The starting design is a 124-residue nanobody against the dTTP/UTP pyrophosphatase of Alkaliphilus metalliredigens.

Target sequence: MERLILASNSPRRKEILQNLHVKFDIIVSDVDEVFNEKDHPAKIVETLAYLKAEDVANRIDRDAIIIGADTIVVKNGIIGKPKNKQDARDILRTLSGDVHEVITGIVVLDTSSGYTVIDHVVTEVYMKKITDEEIERYIATGEPMDKAGAYGIQGRAAVFVEKIVGDYYNVVGLPICKLGEVLHKHFHINLL

Starting binder: QVQLVESGGGLVQAGGSLRLSCAASGFIFRNFAMAWFRRAPGKEREFVAAISGRRGSTYYTDSVKGRFTISRDHAKNTVSLQMNSLRPEDTAVYYCARIFIFGGELEGFPRVYWGQGTRVTVSA

In silico complex, binder last:
Amino acid sequence: MERLILASNSPRRKEILQNLHVKFDIIVSDVDEVFNEKDHPAKIVETLAYLKAEDVANRIDRDAIIIGADTIVVKNGIIGKPKNKQDARDILRTLSGDVHEVITGIVVLDTSSGYTVIDHVVTEVYMKKITDEEIERYIATGEPMDKAGAYGIQGRAAVFVEKIVGDYYNVVGLPICKLGEVLHKHFHINLL
Amino acid sequence: QVQLVESGGGLVQAGGSLRLSCAASGFIFRNFAMAWFRRAPGKEREFVAAISGRRGSTYYTDSVKGRFTISRDHAKNTVSLQMNSLRPEDTAVYYCARIFIFGGELEGFPRVYWGQGTRVTVSA
């Protein structure tokens, strides 16, 4: 039983921690993601990240440090996963040739103290103008369908991203620099 | 589902004492920090006292240090606030809460679980 618990089933978040050779367990949260759609996007992701960590904290009876996270794409509102291929086209056209935000909420919950830190990180993503032919070829890969904003920066959509302003790992799904600072300052854990 | 039920409020003369209690259910009580907040008439809700989860460390706002004692009973899933040397300015509705967060706003954060409150009135 490891001290650190990732309360996420995201393979991208798991990979980020594994690449740092951090010892951790994964316990997948099972919660209804309920939030007030009128709240600011940062508050929404912080709330959803907290729900995941809270659920895990309610299922274990031991000292642990639980990491929750939630990531959204924002452009004139929250952009979720595409519902179908046509929705994926519409989303990609909306993002094309423009800037949008990727916002991840993070929560660190210590069951020994009940101490919780909640924060978020924002990264701006600039996309080139994407042709309709490029959109169709990308959709044909299948990559868009399970990702907020209909794209993943680590995959084949890399050719669409002109630049980012902010933390790259935040766009992947876990702002590891901020998380490392929180763990060090508040929980006396060093990731490196 | 998380439930917090406060009791023990009432009318007391200045210099007197009251003991508030909060029964908690719907979660693993020892894994979470518990707190008391209060709201005086016409004011915002303010922090009073907190107690950490398994370690039981306590924290108090300056105006109650030495007069109030927060405690918890893991066997009964209760958190208590012993209030001694009460003053008229302690008059408020007292709320039990399950949360102790740094880095975020407590007011308006969804999933800060609040009890319904118990009224404490301290007469001069």

Residues are numbered sequentially along each chain, not by an antibody scheme. The binder's CDR1 loop sits at the end of a target helix, around A57 to D61. CDR2 meets the target turn at S112 and S113, and binder R54 forms salt bridges with target D61 and D63. CDR3 covers the helix face bearing target Y50 and E54 and reaches the strand from Y115 to I118. All structures and binding outcomes here are computed, and none is measured.

## Mutant 1: position 103

Q: Binder G103 only grazes target I118. Does G to E at position 103 compromise binding relative to the starting design?

A: No, it is predicted to match it. The glutamate hydrogen-bonds to target H186, and its backbone to Y115. These added contacts bring no clear benefit, so the start remains the running best.

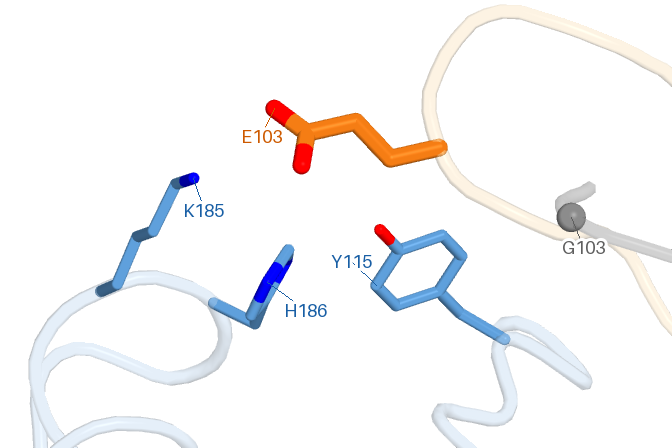
G to E at position 103 near target Y115, K185 and H186, with the old side chain gray, the new one orange and target residues blue. Only one of the repeated predictions is pictured each time, with dashes for its possible hydrogen bonds; a bond that most other predictions lack is treated as absent in the text.

## Mutant 2: position 102

Q: Binder F102 rests against target Y115 and H186. Does G in place of F at position 102 help, hurt, or prove neutral?

A: It is predicted to be neutral and is not kept. The ring may be dispensable here, though the mutant's pose is too uncertain to interpret.

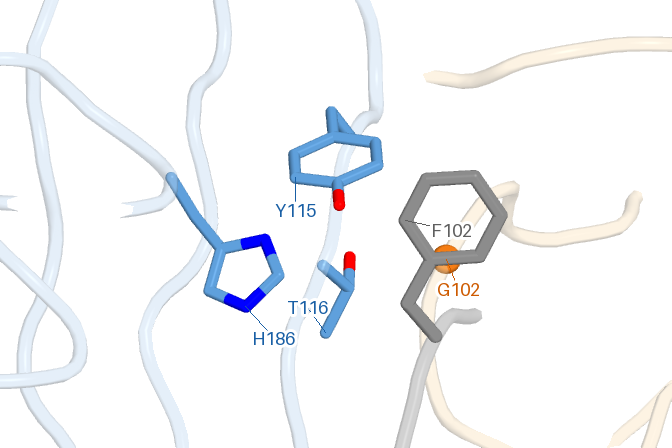
F to G at position 102, with target Y115, T116 and H186.

## Mutant 3: positions 27 and 110

Q: Binder F27 brushes target N58, and binder P110 touches target K43 and T47. Does the mutant with F to Y at position 27 and P to W at position 110 outperform the running best?

A: No, they are predicted to perform alike, and neither mutation is kept. The tyrosine stays peripheral. The tryptophan meets target Y50 while binder F109 leaves target E46 and I118, perhaps an even trade.

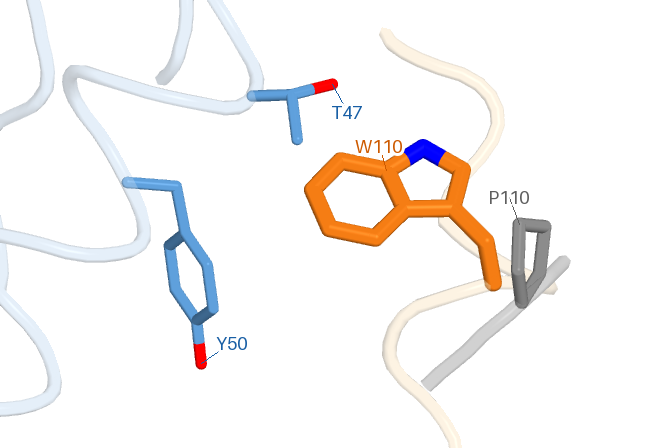
P to W at position 110, with target T47 and Y50.

## Mutant 4: positions 52 and 55

Q: Binder S52 touches target S113, and binder R55 shares a backbone hydrogen bond with target S112. Do S to H at position 52 and R to Y at position 55 compromise binding?

A: No, modelled binding matches the running best, which stands. The histidine hydrogen-bonds to target Y115 and the tyrosine to D63. However, the pose shifts and binder R54 loses its backbone bond to target S112, possibly cancelling the gains.

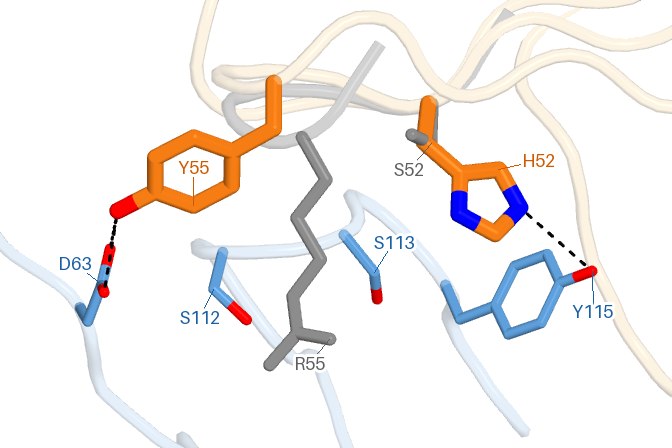
R to Y at position 55 and S to H at position 52, with target D63, S112, S113 and Y115.

## Mutant 5: positions 33, 54 and 110

Q: Binder A33 touches target G114, binder R54 pairs with target D61 and D63, and binder P110 meets target K43 and T47. How do A to Q at position 33, R to D at position 54 and P to Q at position 110 rate: helpful, harmful or neutral?

A: Neutral in the prediction, and none is kept. Placing an acid near target aspartates might seem costly, but no reliable pose emerges to explain the tolerance.

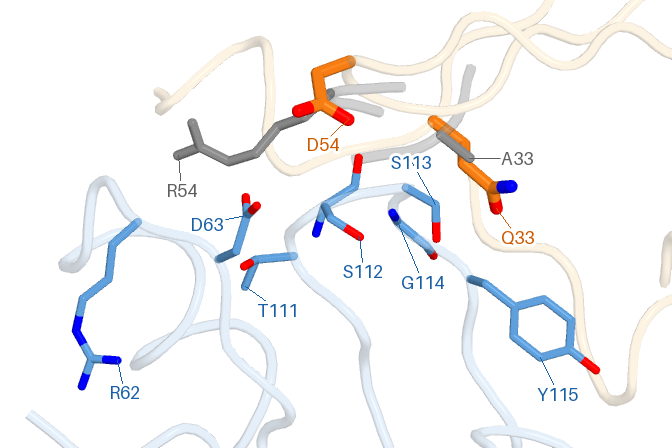
R to D at position 54 and A to Q at position 33, with target R62, D63 and T111 to Y115.

## Mutant 6: position 33

Q: The methyl of binder A33 lies against target G114. Does A to S at position 33 outperform the running best?

A: No, computed binding is similar, and alanine stays. The serine hydrogen-bonds to the backbone of target S113, but binder Y113 loses hold of target E54, which may offset it.

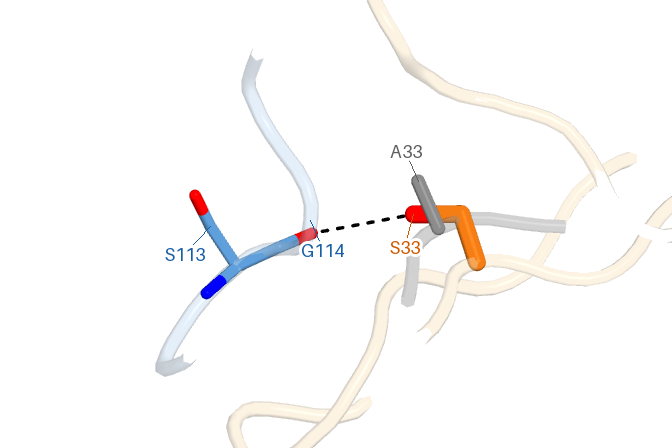
A to S at position 33, with target S113 and G114.

## Mutant 7: positions 33, 53 and 108

Q: Binder A33 touches target G114, binder G53 bonds to the backbone of target S113, and binder G108 has no lasting contact. Do A to T at position 33, G to L at position 53 and G to W at position 108 compromise binding?

A: Yes, predicted binding is weaker, and the mutant is dropped. Its pose is unresolved. Added bulk may crowd the target turn, but no single mutation can be blamed.

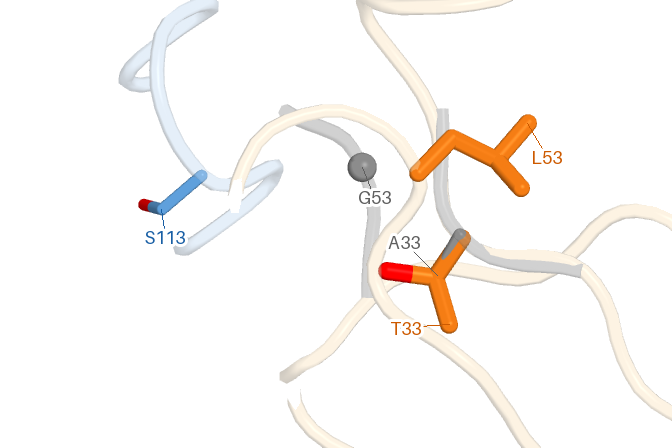
G to L at position 53 and A to T at position 33, with target S113.

## Mutant 8: position 26

Q: Binder G26 has no consistent partner on the target. Is G to L at position 26 helpful, harmful or neutral?

A: It is predicted to hurt, so glycine stays. The pose is uncertain and contacts offer no explanation. Glycine may permit a backbone shape that CDR1 needs.

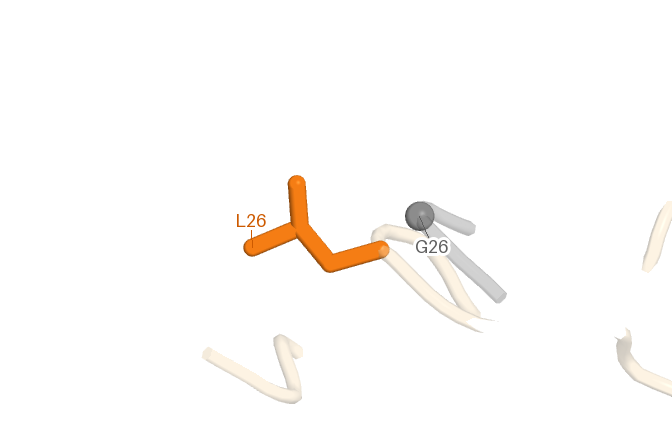
G to L at position 26, with no target residue near enough to draw.

## Mutant 9: positions 55, 100 and 111

Q: Binder R55 bonds to the backbone of target S112, binder F100 skims target G114 and T116, and binder R111 lies against target Y50 and L51. Does the mutant with R to E at position 55, F to I at position 100 and R to F at position 111 outperform the running best?

A: Yes, by a large predicted margin, and it becomes the running best. The isoleucine settles against target Y50 and T116, and the phenylalanine against Y50 and I118. The glutamate keeps the backbone bond and touches target S112 and S113, despite the like charge of nearby D110. Better nonpolar coverage between helix and strand is a plausible cause, though the mutations are not tested separately.

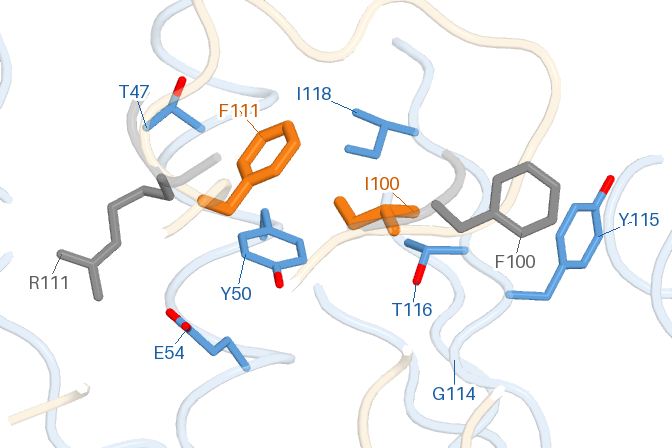
R to F at position 111 and F to I at position 100, with target residues including Y50, T116 and I118.

## Mutant 10: positions 32, 52 and 101

Q: Binder F32 covers target E54, A57 and N58, and binder S52 touches target S113. Binder I101 bonds to the backbone of target G114 and leans on Y115. Do F to M at position 32, S to H at position 52 and I to N at position 101 compromise binding?

A: Yes, severely in the prediction, and all are discarded. No dependable pose emerges. The histidine is tolerated in mutant 4, so suspicion falls on the other mutations or on the combination.

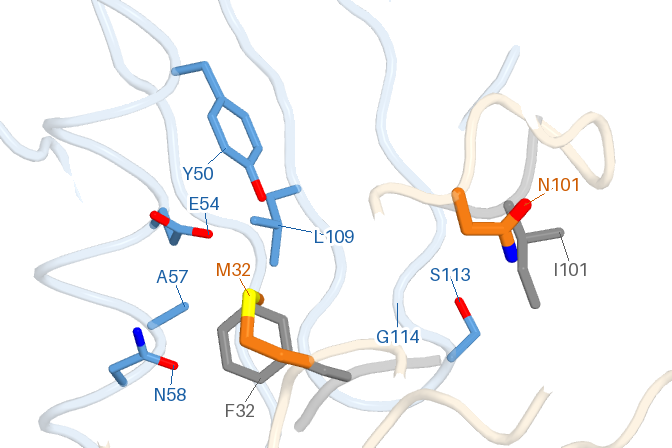
F to M at position 32 and I to N at position 101, with target residues including E54, A57, N58 and G114.

## Mutant 11: position 102

Q: Binder F102 now rests on target Y115 and T116. Does F to Y at position 102 help, hurt, or make no difference?

A: It helps predicted binding and joins the running best. The ring now contacts target I118, farther along the strand. The hydroxyl shows no hydrogen bond to the target, so the gain may come from reseating the ring.

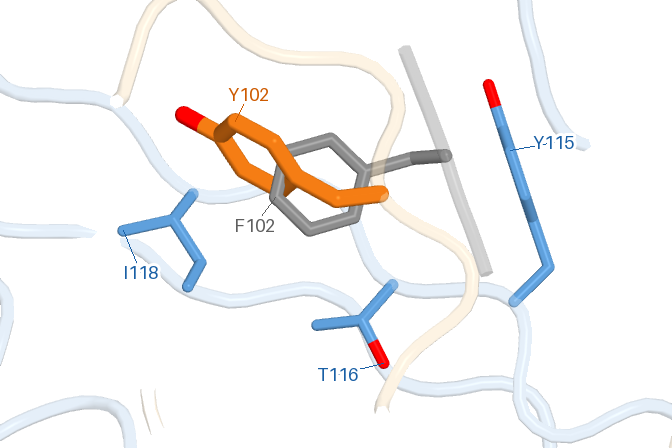
F to Y at position 102, with target Y115, T116 and I118.

## Mutant 12: positions 101 and 113

Q: Binder I101 pairs its backbone with target G114 and T116 and touches Y115, while binder Y113 hydrogen-bonds to target E54. Does the mutant with I to Y at position 101 and Y to R at position 113 outperform the running best?

A: No, it is predicted to underperform and is dropped. The arginine forms a salt bridge with target E54. The new tyrosine still touches target Y115 but loses the backbone pairing, which may matter more than the added charge pair.

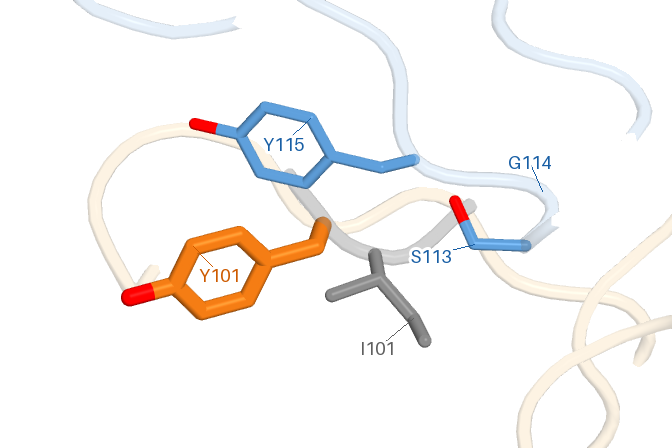
I to Y at position 101, with target S113, G114 and Y115.

## Mutant 13: positions 28 and 101

Q: Binder I28 lies along target N58 to D61, and binder I101 pairs with the target strand beside Y115. Do I to T at position 28 and I to L at position 101 compromise binding?

A: No, they are expected to match the running best, which is unchanged. The threonine trades some packing for a hydrogen bond to the backbone of target N58. The leucine preserves the strand pairing, probably explaining why it is tolerated.

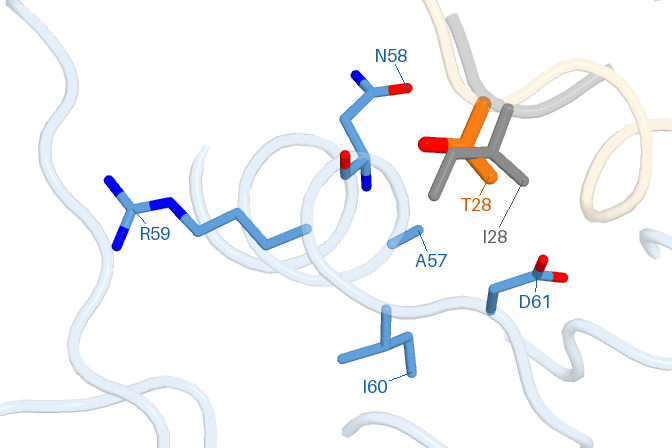
I to T at position 28, with target A57 to D61.

## Mutant 14: positions 30 and 53

Q: Binder R30 forms a salt bridge with target D61, and binder G53 bonds to the backbone of target S113. Are R to S at position 30 and G to S at position 53 helpful, harmful or neutral?

A: They help greatly in the prediction, and both are carried forward. Binder S30 hydrogen-bonds to target D61. Binder S53 keeps the backbone bond and finds further hydrogen-bond partners along the target backbone from T111 to G114. A small hydroxyl seems well suited to this turn, although the credit belongs to the pair.

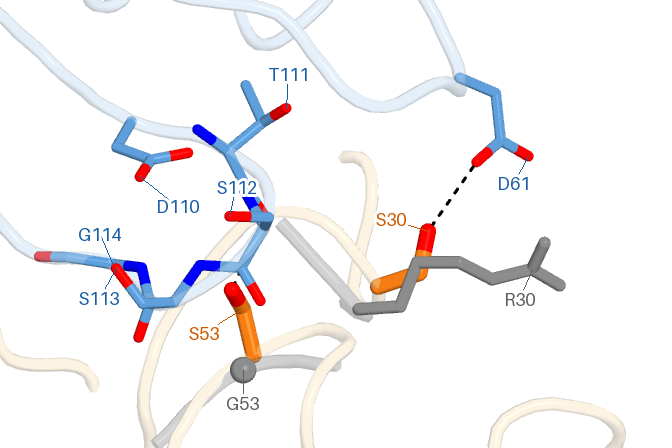
G to S at position 53 and R to S at position 30, with target D61 and D110 to G114.

## Mutant 15: positions 28, 100 and 103

Q: Binder I28 lines target N58 to D61, binder I100 touches target Y50 and T116, and binder G103 bonds to the backbone of target T116. Does the mutant with I to T at position 28, I to G at position 100 and G to E at position 103 outperform the running best?

A: No, they are modelled to bind alike, and nothing is kept. The threonine hydrogen-bonds to target N58, the glutamate to target Y115, and binder R98 to target Y50. These bonds may compensate for the packing that glycine gives up.

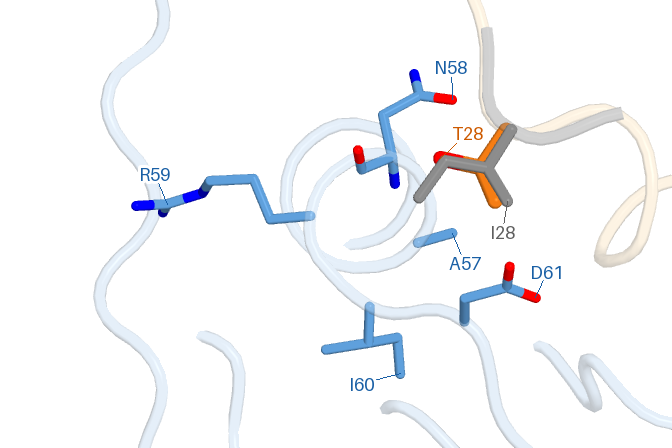
I to T at position 28, beside target A57 to D61.

## Mutant 16: positions 101 and 108

Q: Binder I101 runs along target G114 to T116, while binder G108 makes no stable contact. Do I to L at position 101 and G to D at position 108 compromise binding?

A: No, predicted binding holds level, and the running best stands. The leucine reproduces the isoleucine's contacts and the aspartate finds no partner, which likely explains the tie. Binder G103 loses its bond to target T116 without evident cost.

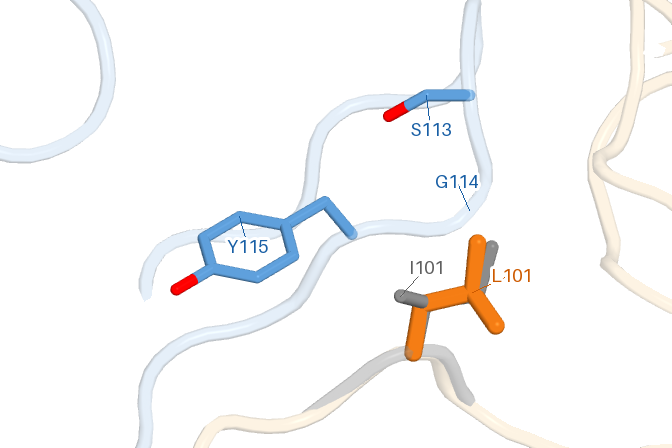
I to L at position 101, with target S113, G114 and Y115.

## Mutant 17: positions 28, 100 and 103

Q: Binder I28 contacts target N58 to D61, binder I100 spans target Y50 and T116, and binder G103 pairs with target T116. How do I to K at position 28, I to N at position 100 and G to Y at position 103 rate: helpful, harmful or neutral?

A: Neutral as computed, and none is kept. The lysine forms a salt bridge with target D61, the asparagine hydrogen-bonds to target Y50 and T116, and the tyrosine meets target Y115. Binder S30 loses its bond to target D61, so contacts appear to be exchanged with little net gain.

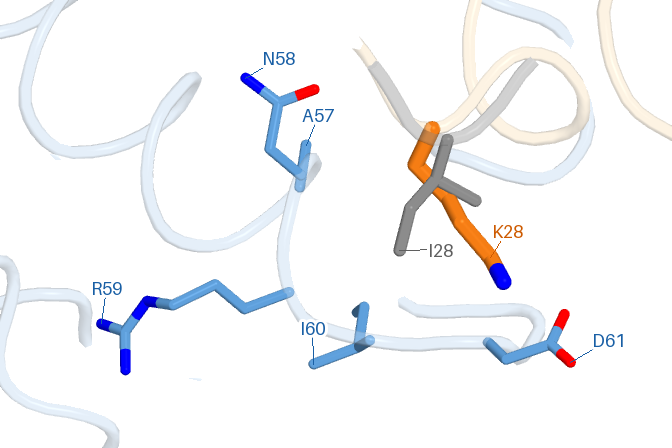
I to K at position 28, with target A57 to D61.

## Mutant 18: positions 28, 33 and 100

Q: Binder I28 borders target N58 to D61, binder A33 lightly meets target S113 and G114, and binder I100 touches target Y50 and T116. Does the mutant with I to R at position 28, A to L at position 33 and I to Q at position 100 outperform the running best?

A: No, it falls far behind in the prediction and is discarded. The arginine bonds to the backbone of target N58 and I60, and the glutamine to target Y50. The leucine presses on target G114, which loses its backbone bond to binder I101. Since positions 28 and 100 tolerate other substitutions, crowding by leucine is a likely but unproven cause.

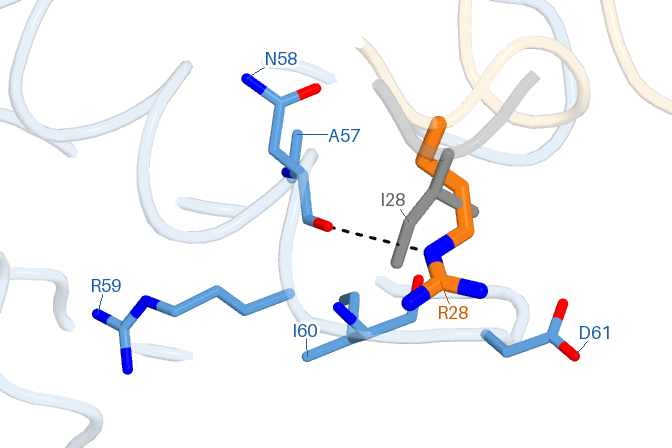
I to R at position 28, with target A57 to D61.

## Mutant 19: positions 55 and 101

Q: Binder E55 hydrogen-bonds to target S112 through both side chain and backbone, and binder I101 pairs with target G114 and T116. Do E to N at position 55 and I to Y at position 101 compromise binding?

A: Yes, predicted binding drops, and neither is kept. The asparagine lacks the side-chain bond, the tyrosine loses the pairing with target G114, and binder G103 loses its bond to target T116. As in mutant 12, a bulky ring at position 101 may disturb the strand pairing.

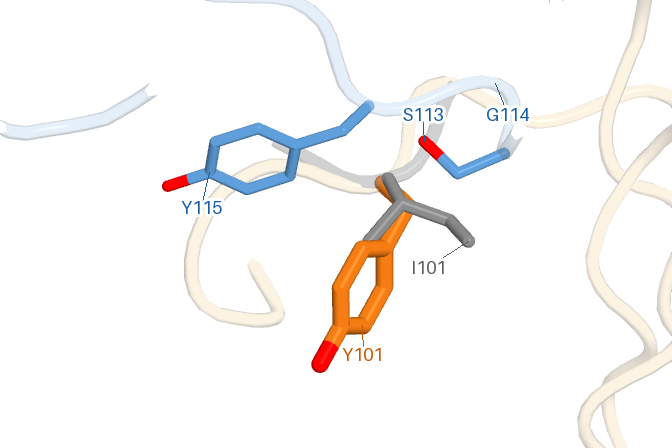
I to Y at position 101, beside target S113, G114 and Y115.

## The overall best design

The best design is mutant 14, which includes the mutations of mutants 9 and 11 and is predicted to bind far better than the start, with a confidently modelled interface.

Final binder: QVQLVESGGGLVQAGGSLRLSCAASGFIFSNFAMAWFRRAPGKEREFVAAISSREGSTYYTDSVKGRFTISRDHAKNTVSLQMNSLRPEDTAVYYCARIIIYGGELEGFPFVYWGQGTRVTVSA

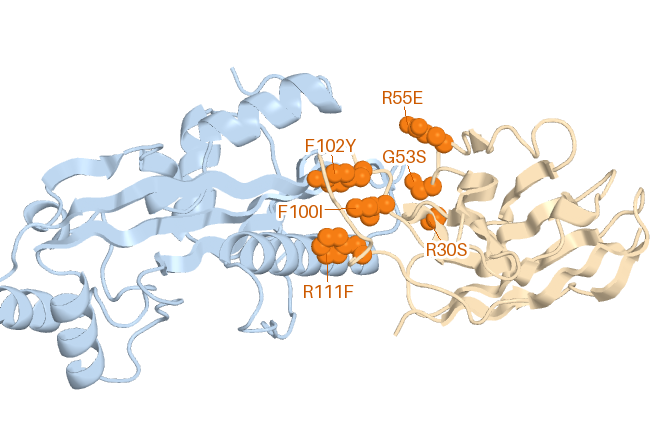
The final complex, with the target pale blue, the binder pale orange and side chains that differ from the start as orange spheres.

## What this target wants

The predictions favor a binder that hydrogen-bonds to the target's exposed backbone from T111 to T116. Binder S53, R54 and E55 engage the turn, while binder I101 and G103 pair with the strand. A small hydroxyl suits position 53, and an aliphatic side chain, isoleucine or leucine, suits position 101.

Around target Y50 and I118, they favor aromatic residues: tyrosine at binder position 102, the only gain isolated to one mutation, and phenylalanine at 111, alongside isoleucine at 100. Binder N31 and F32 hold the helix end, R98 and Y113 meet target E54, and S30 and R54 meet target D61. Positions 28, 100 and 103 accept varied side chains in combination, though extra polar contacts there bring no predicted gain.

The predictions argue against leucine in place of binder G26. Less certainly, since these mutations come with others, they disfavor leucine at position 33 or 53, tyrosine or asparagine at 101, and methionine at 32.